# Fitting a two-helix minibinder to ERCC-1

The target is DNA excision repair protein ERCC-1, from Neoptera: MLPTSAKQSKIDTSAGMAATPSTSNSTVATAKPSSNPHSVLVHSKQRGNPILKSIQNVPLEYRDDIVPDYVVGRTSCVLYLSLKYHNLNPDYICQRLKTLGKMYDLRVLLVQVDTPEPHNALKSLTRISLLADLTMMLAWNHEEAGKIIETYKQFEKRPPDLIMERVESNPHQKLVTALTNIKPVNKTDAVTLLQTFGNLGNIITASEERLSQVIGLGPRKAKKLHKTLQEPFLSK

The starting binder has 73 residues: MKTKEEEDKEMRGIPKKLLKQQIRNAEKHLLKIYERSPSKSSKAFKQAKKIIKEEVKFIKKNMKKLIRLLFGE

Here is the predicted structure of the unmutated complex.
């Protein structure tokens, strides 16, 4: 007597099919990157890639409307390349790079080292990565490959950027929210600053003494606020 | 016209050039994300610097694997 799928269909019907709900299936079709900002977008052609089983700490969303294999941020993507596949199809990665172009600012080439003599392929891919302005990352197994994708998603998954996108239709509330991101400034302080100075430009140019005269803003908060507003955002 | 020795010497420098490129790209990309933040505060700047340092460390660790494989394991 063979087990049949009839037992499984009973579970499906009892699982509250209305709860799994046709609605959620239909809403995924064309979702922009913002449909779930915590998800890694996965191209449908990646189904069956064993590295997907190793991506367990971030949600996955399958898409047909992306060019890269994975999208890990608004401007960050991953192309997956097995060295076995590269050796059989040496022109493939260059064709993928032509199609990808500069669509993403951070373009990661994830190379799975799955051949016994990877030296020449890696030399070639290192040159390609330099010329195409890529970030090349090596993985020796599927667990490492999945971990690299998770790690890049984690670098992109920071609260301030995600919170900002949900919040503002009101310009005043945008300014209040922005000011409360300055550590000692709470919402009450931000409202008082805007009432006292009228706009952000007046707050930025105000002296430390002027800031300290705001009701509820002590000398220490005023000093920190003034210093923070004067600090440039620099990199090198 | 390059000799084999000149090609080998050139190849030894390419992973280091790639590493510098990857670090620059990580820095530019993360700072671009934080420039879109509603706050360009000291907190946001410190967070961006911390994330950049973490990503650079991650890139360097992985690049060491490449260099070891290509040149001296």
């Amino acid at each position: 007597m063979l087990p049949t799928s009839a037992k499984q269909s009973k579970i499906d019907t009892s699982a509250g099919m209305a709860a799994t709900p046709s609605t959620s299936n239909s809403t995924v079709a064309t979702a922009k990157p913002s449909s779930n900002p915590h998800s890694v977008l996965v191209h449908s052609k990646q189904r069956g890639n064993p590295i997907l089983k190793s991506i367990q700490n971030v949600p996955l969303e399958y898409r047909d409307d992306i060019v890269p294999d994975y999208v890990v941020g608004r401007t960050s993507c991953v192309l997956y390349l097995s060295l076995k596949y590269h050796n059989l199809n040496p022109d493939y990665i260059c064709q993928r790079l032509k199609t990808l172009g500069k669509m993403y600012d951070l373009r990661v080439l994830l190379v799975q080292v799955d051949t016994p003599e990877p030296h020449n392929a890696l030399k070639s891919l290192t040159r390609i990565s330099l010329l195409a302005d890529l970030t090349m990352m090596l993985a020796w197994n599927h667990e490492e490959a999945g971990k690299i994708i998770e790690t890049y998603k984690q670098f992109e998954k920071r609260p301030p950027d995600l919170i900002m996108e949900r919040v503002e239709s009101n310009p005043h509330q945008k300014l209040v929210t922005a000011l409360t991101n300055i550590k000692p400034v709470n919402k009450t302080d931000a409202v008082t600053l805007l009432q006292t100075f009228g706009n952000l430009g007046n707050i930025i140019t105000a002296s430390e003494e002027r800031l300290s005269q705001v009701i509820g803003l002590g000398p220490r908060k005023a000093k920190k606020l003034h210093k923070t507003l004067q600090e440039p955002f620099l990199s090198k | 016209m390059k000799t084999k020795e000149e090609e080998d010497k050139e190849m030894r420098g390419i992973p280091k050039k790639l590493l510098k490129q990857q670090i620059r790209n990580a820095e530019k990309h993360l700072l671009k994300i934080y420039e879109r933040s509603p706050s360009k505060s000291s907190k946001a700047f410190k967070q961006a610097k911390k994330i950049i340092k973490e990503e650079v460390k991650f890139i360097k660790k992985n690049m060491k694997k490449l260099i070891r494989l290509l040149f001296g394991e």

The binder's first helix runs past the target's K123, T126 and L130 toward D133. Its second covers a largely nonpolar surface that includes the target's L122, M137, Y152 and F155. Below, residues numbered 74 or higher belong to the target, and the rest to the binder.

All structures and outcomes here are computed predictions; none comes from an experiment. Each mutant is made from, and compared with, the best design so far: the incumbent.

## Along the two helices

Do I59Y and N62Q reduce the binder's hold on the target? Yes, the predicted hold is far weaker. In helix 2, I59 only grazes Y152, whereas Y59 hydrogen-bonds to it and presses against T135 and M137. Q62 keeps the contacts of N62. The binder shifts and F58 loses I148, so the bulky tyrosine may disturb the fit, though the longer glutamine could contribute.

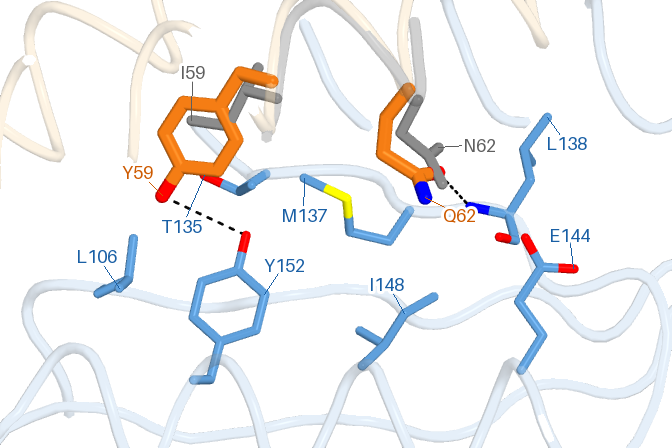
I59Y and N62Q near the target's T135, M137, L138 and Y152, with old side chains gray, new ones orange and target residues blue. In every panel, a dashed line is a polar contact in that particular model; a bond that most other predictions lack is treated as absent in the text.

Is predicted binding worse or better with R36G and F45Y? Neither, so the incumbent stays. Glycine removes a positive charge from helix 1 near the target's R74, and the pose shifts. Position 45 has no lasting contact either way. Any relief from repulsion may be offset by glycine's tendency to loosen helices.

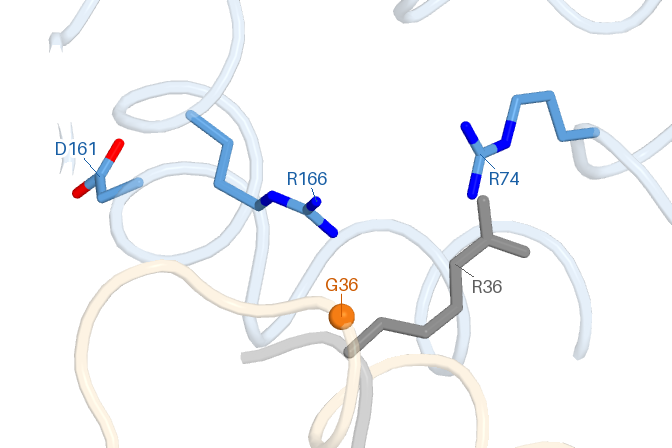
R36G beside the target's R74, D161 and R166.

Good or bad for binding: L30Y with F58Y? Good, by prediction, and this mutant becomes the incumbent. In helix 1, L30 hardly reaches F155, while Y30 rests against both F155 and E156. In helix 2, Y58 keeps the old ring's partners, including M137, Y152 and F155. The added reach at position 30 is a plausible explanation, but neither change is tested alone.

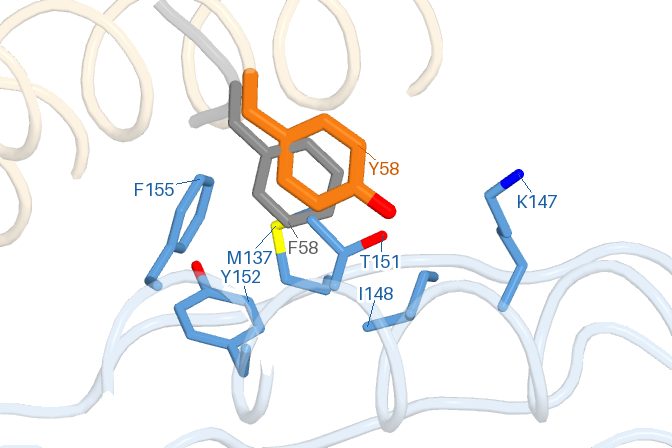
F58Y among the target's M137, I148, T151, Y152 and F155.

How would P15Q and K65H change engagement with the target? They strengthen the modelled engagement, and both are carried forward. Position 15 only brushes T126 before and after, and H65 gives up the lysine's salt bridge to E144 and its packing against W140. These local contacts don't explain the gain. Replacing proline may steady helix 1, where E7 and E10 now form salt bridges with K123 and R127.

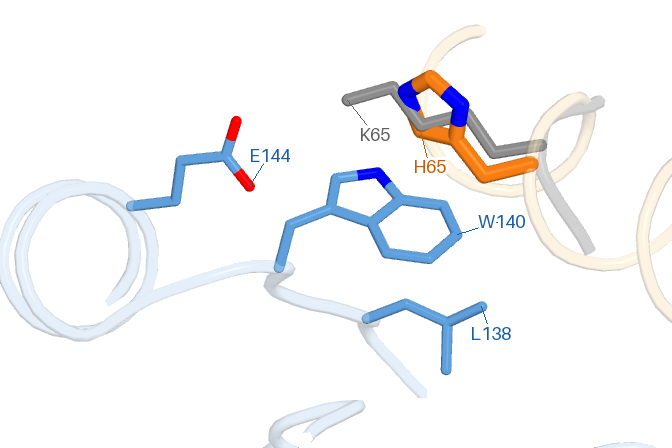
K65H near the target's L138, W140 and E144.

## From the target's L122 to D133

Do M11F and I14L loosen the binder's hold? Yes, the computed hold is reduced. M11 lies across K123, T126 and R127 on a target helix, but F11 keeps only K123. L14 retains R127 and adds L130, while the binder shifts and E7 loses its salt bridge. A rigid ring may follow this surface less well than flexible methionine.

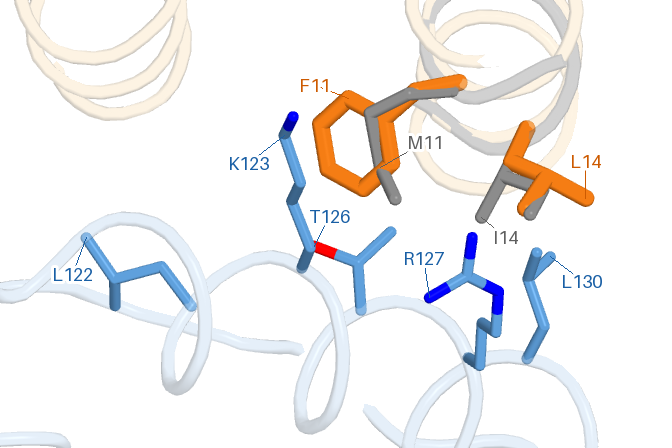
M11F and I14L by the target's K123, T126, R127 and L130, with the old binder overlaid on the new pose.

Is binding worse or better with E7F and L66N? It is predicted to be about the same. F7 trades the K123 salt bridge for packing against H119, N120 and K123 in a shifted pose. In helix 2, N66 keeps L138 and hydrogen-bonds to W140, but loses the leucine's contacts with L122 and M136. Gains and losses may cancel.

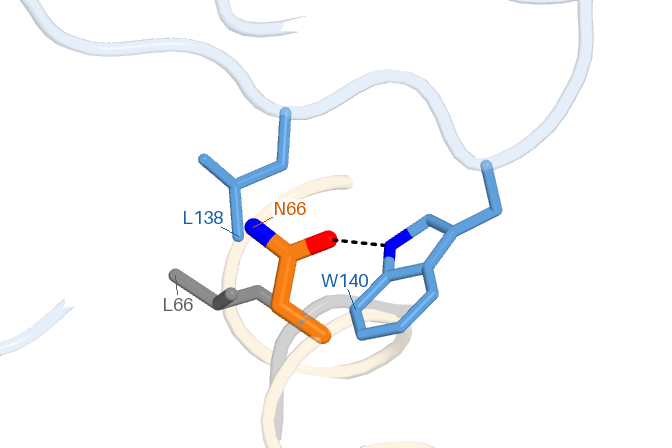
L66N by the target's L138 and W140, with the old binder overlaid.

Is E7F good or bad for binding when paired with N25I? Neither, the prediction says. This time F7 finds no steady partner. Midway along helix 1, I25 lies against D133 where N25 made a hydrogen bond. Neither that bond nor the E7 salt bridge appears essential.

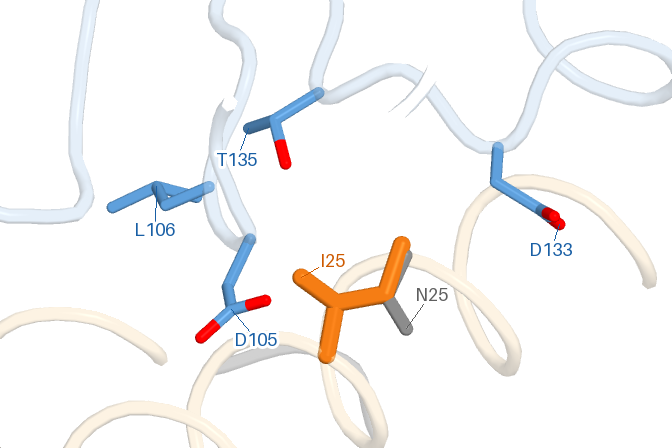
N25I near the target's D133 and T135, with the old binder overlaid.

What do M11F and L69R do to engagement? They are predicted to weaken it. F11 again loses T126 and R127. Near the end of helix 2, L69 touches L122 and W140, while the charged R69 keeps only W140. A second setback with M11F casts suspicion on the ring, although lost nonpolar packing around position 69 may also matter.

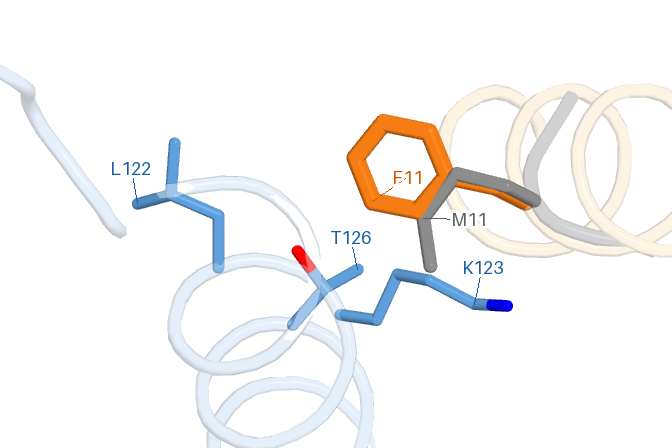
M11F by the target's L122, K123 and T126, with the old binder overlaid.

## The target's T135 strand and F155 helix

Do E27A and I59L reduce the hold? No, the expected hold is essentially unaffected. E27 has no steady contact, and A27 merely grazes F233. L59 sits more loosely against T135 than I59 does, suggesting that close packing there is dispensable.

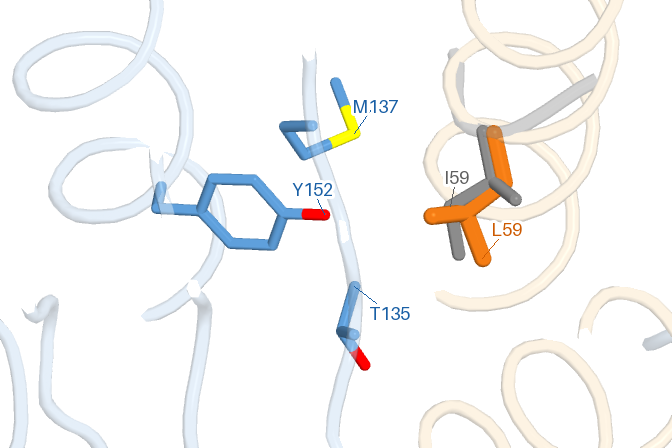
I59L near the target's T135, M137 and Y152, with the old binder overlaid.

Does binding get worse or better with I33F and L66N? Worse, as modelled. In helix 1, F33 settles against E156 and P159, where I33 scarcely reached E156. N66 hydrogen-bonds to T126 but again loses L122 and M136. A polar amide probably suits that greasy patch less well, yet L66N is tolerated alongside E7F, so I33F may share the blame.

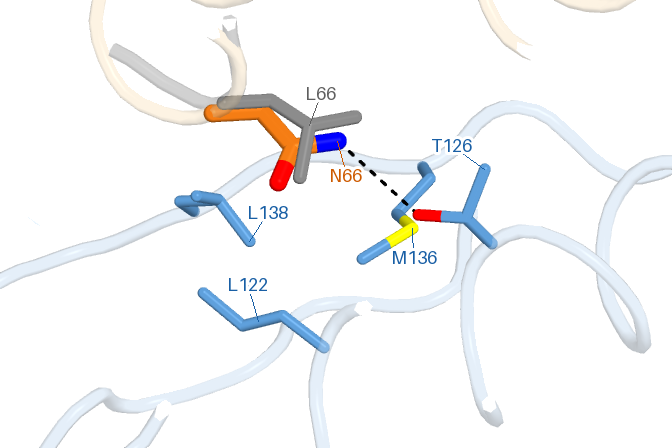
L66N among the target's L122, T126, M136 and L138.

Good or bad for binding: Y30R with I59N? Neither, in the prediction. R30 loses the tyrosine's contacts with E156 but still lies against F155 and hydrogen-bonds to its backbone. N59 exchanges packing against T135 for a hydrogen bond to Y152. Both positions seem able to accept different chemistry.

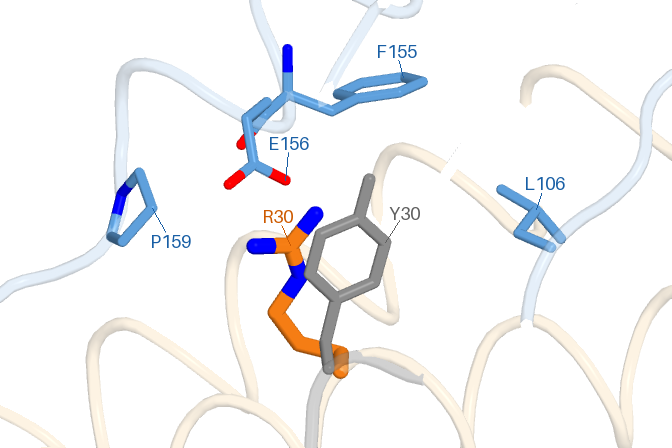
Y30R beside the target's F155, E156 and P159.

How would Y30H and A48F alter engagement? They leave computed engagement about where it was, despite a shifted pose. The smaller H30 ring keeps F155 and lets go of E156. In helix 2, A48 only skims L162, and F48 finds no lasting contact, so its extra bulk apparently adds little.

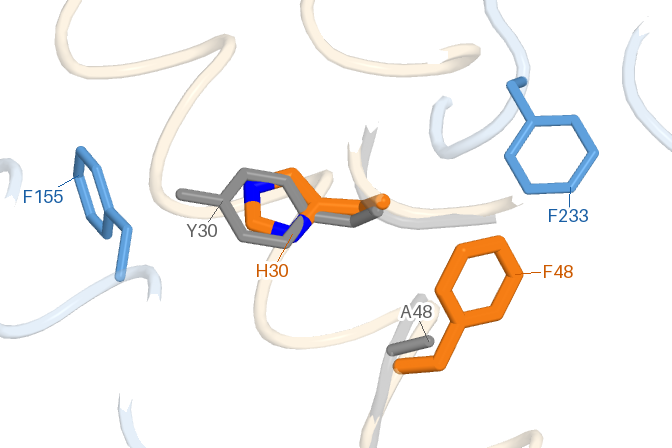
Y30H and A48F with the target's F155 and F233, with the old binder overlaid.

## Around the target's Y152 and S129

Do E10D and E55N weaken the hold? No, the predicted hold hardly moves. The shorter D10 loses the salt bridge to R127. In helix 2, N55 stays against F155 but loses the glutamate's packing and hydrogen bond with Y152. Such polar links may bring little net benefit because water competes for them.

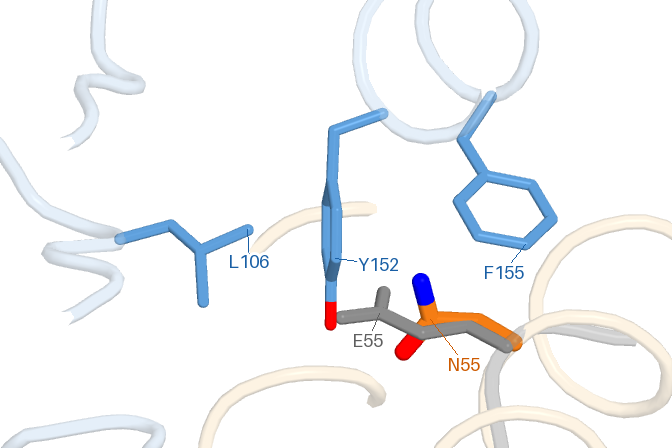
E55N near the target's L106, Y152 and F155.

Is modelled binding worse or better with Q21N and Y58M? Neither; it is about unchanged. N21, a carbon shorter, loses the hydrogen bonds from helix 1 to the backbone of S129 and L134. M58 covers M137, T151, Y152 and F155 just as tyrosine does, suggesting that this patch accepts nonpolar bulk without a ring.

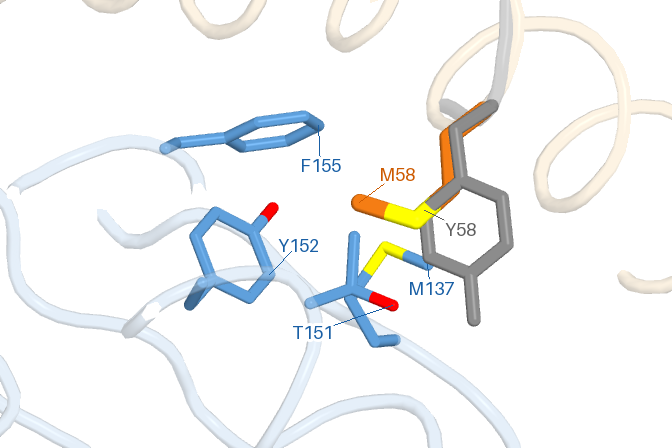
Y58M among the target's M137, T151, Y152 and F155, with the old binder overlaid.

Are E55G and L70M good or bad for binding? They are predicted to be roughly neutral. G55 gives up Y152 and nearly all contact with F155. At the end of helix 2, M70 preserves the leucine's packing against L122 and K123, though the backbone hydrogen bond to H119 goes. Position 55 again looks dispensable.

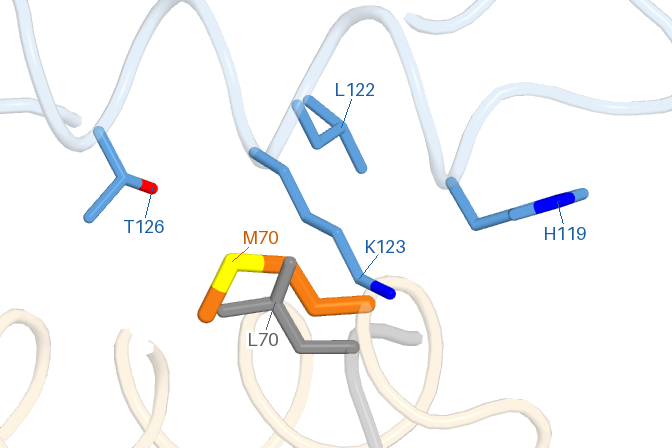
L70M by the target's H119, L122 and K123.

How would L18V and E55L change engagement? They sharply weaken the predicted engagement. L18 reaches from helix 1 to T126 and S129, whereas V18 touches L130 instead, and nearby Q22 loses its hydrogen bond to the M136 backbone. L55 still lies against Y152 and F155, without the hydrogen bond. Since other mutants lose that bond harmlessly, the shorter, less helix-friendly valine is the likelier cause, though it is not tested alone.

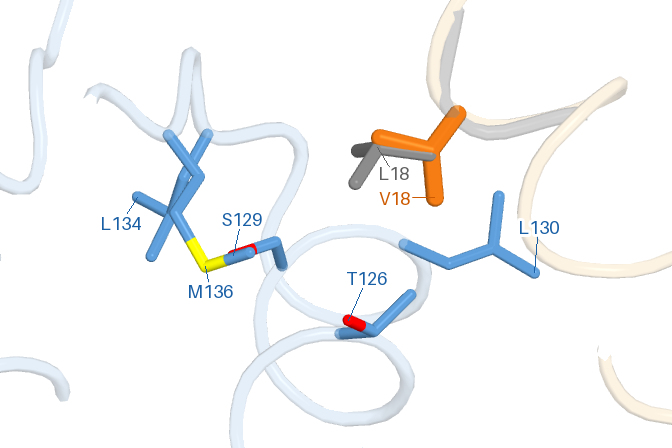
L18V near the target's T126, S129, L130 and M136.

## What ERCC-1 wants from a binder

The best design carries P15Q, L30Y, F58Y and K65H. It is predicted to be far better than the start, with a confidently modelled interface.

Its sequence is: MKTKEEEDKEMRGIQKKLLKQQIRNAEKHYLKIYERSPSKSSKAFKQAKKIIKEEVKYIKKNMKHLIRLLFGE

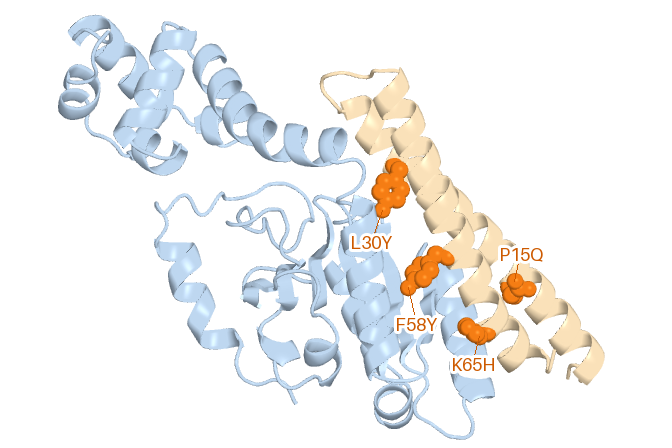
The final complex, with the target pale blue, the binder pale orange and the changed side chains as orange spheres.

On helix 1, the predictions favor flexible methionine at 11 and leucine at 18 against the target helix bearing T126, with Q22 bonding to the M136 backbone. Position 30 reaches F155 as tyrosine, arginine or histidine. The pair Q15 and H65 is preferred to the original proline and lysine.

On helix 2, they favor a large, mostly nonpolar residue at 58, with tyrosine or methionine both serving. N62 bonds to the L138 backbone, and leucines at 66, 69 and 70 gather around L122. The polar contacts at 7, 10, 21, 25 and 55 appear negotiable.

Because changes come in pairs, the warnings are inferences. The predictions argue against phenylalanine at 11, valine at 18 and added bulk at 59 and 62 together, and they suggest caution with polar or charged replacements at 66 and 69.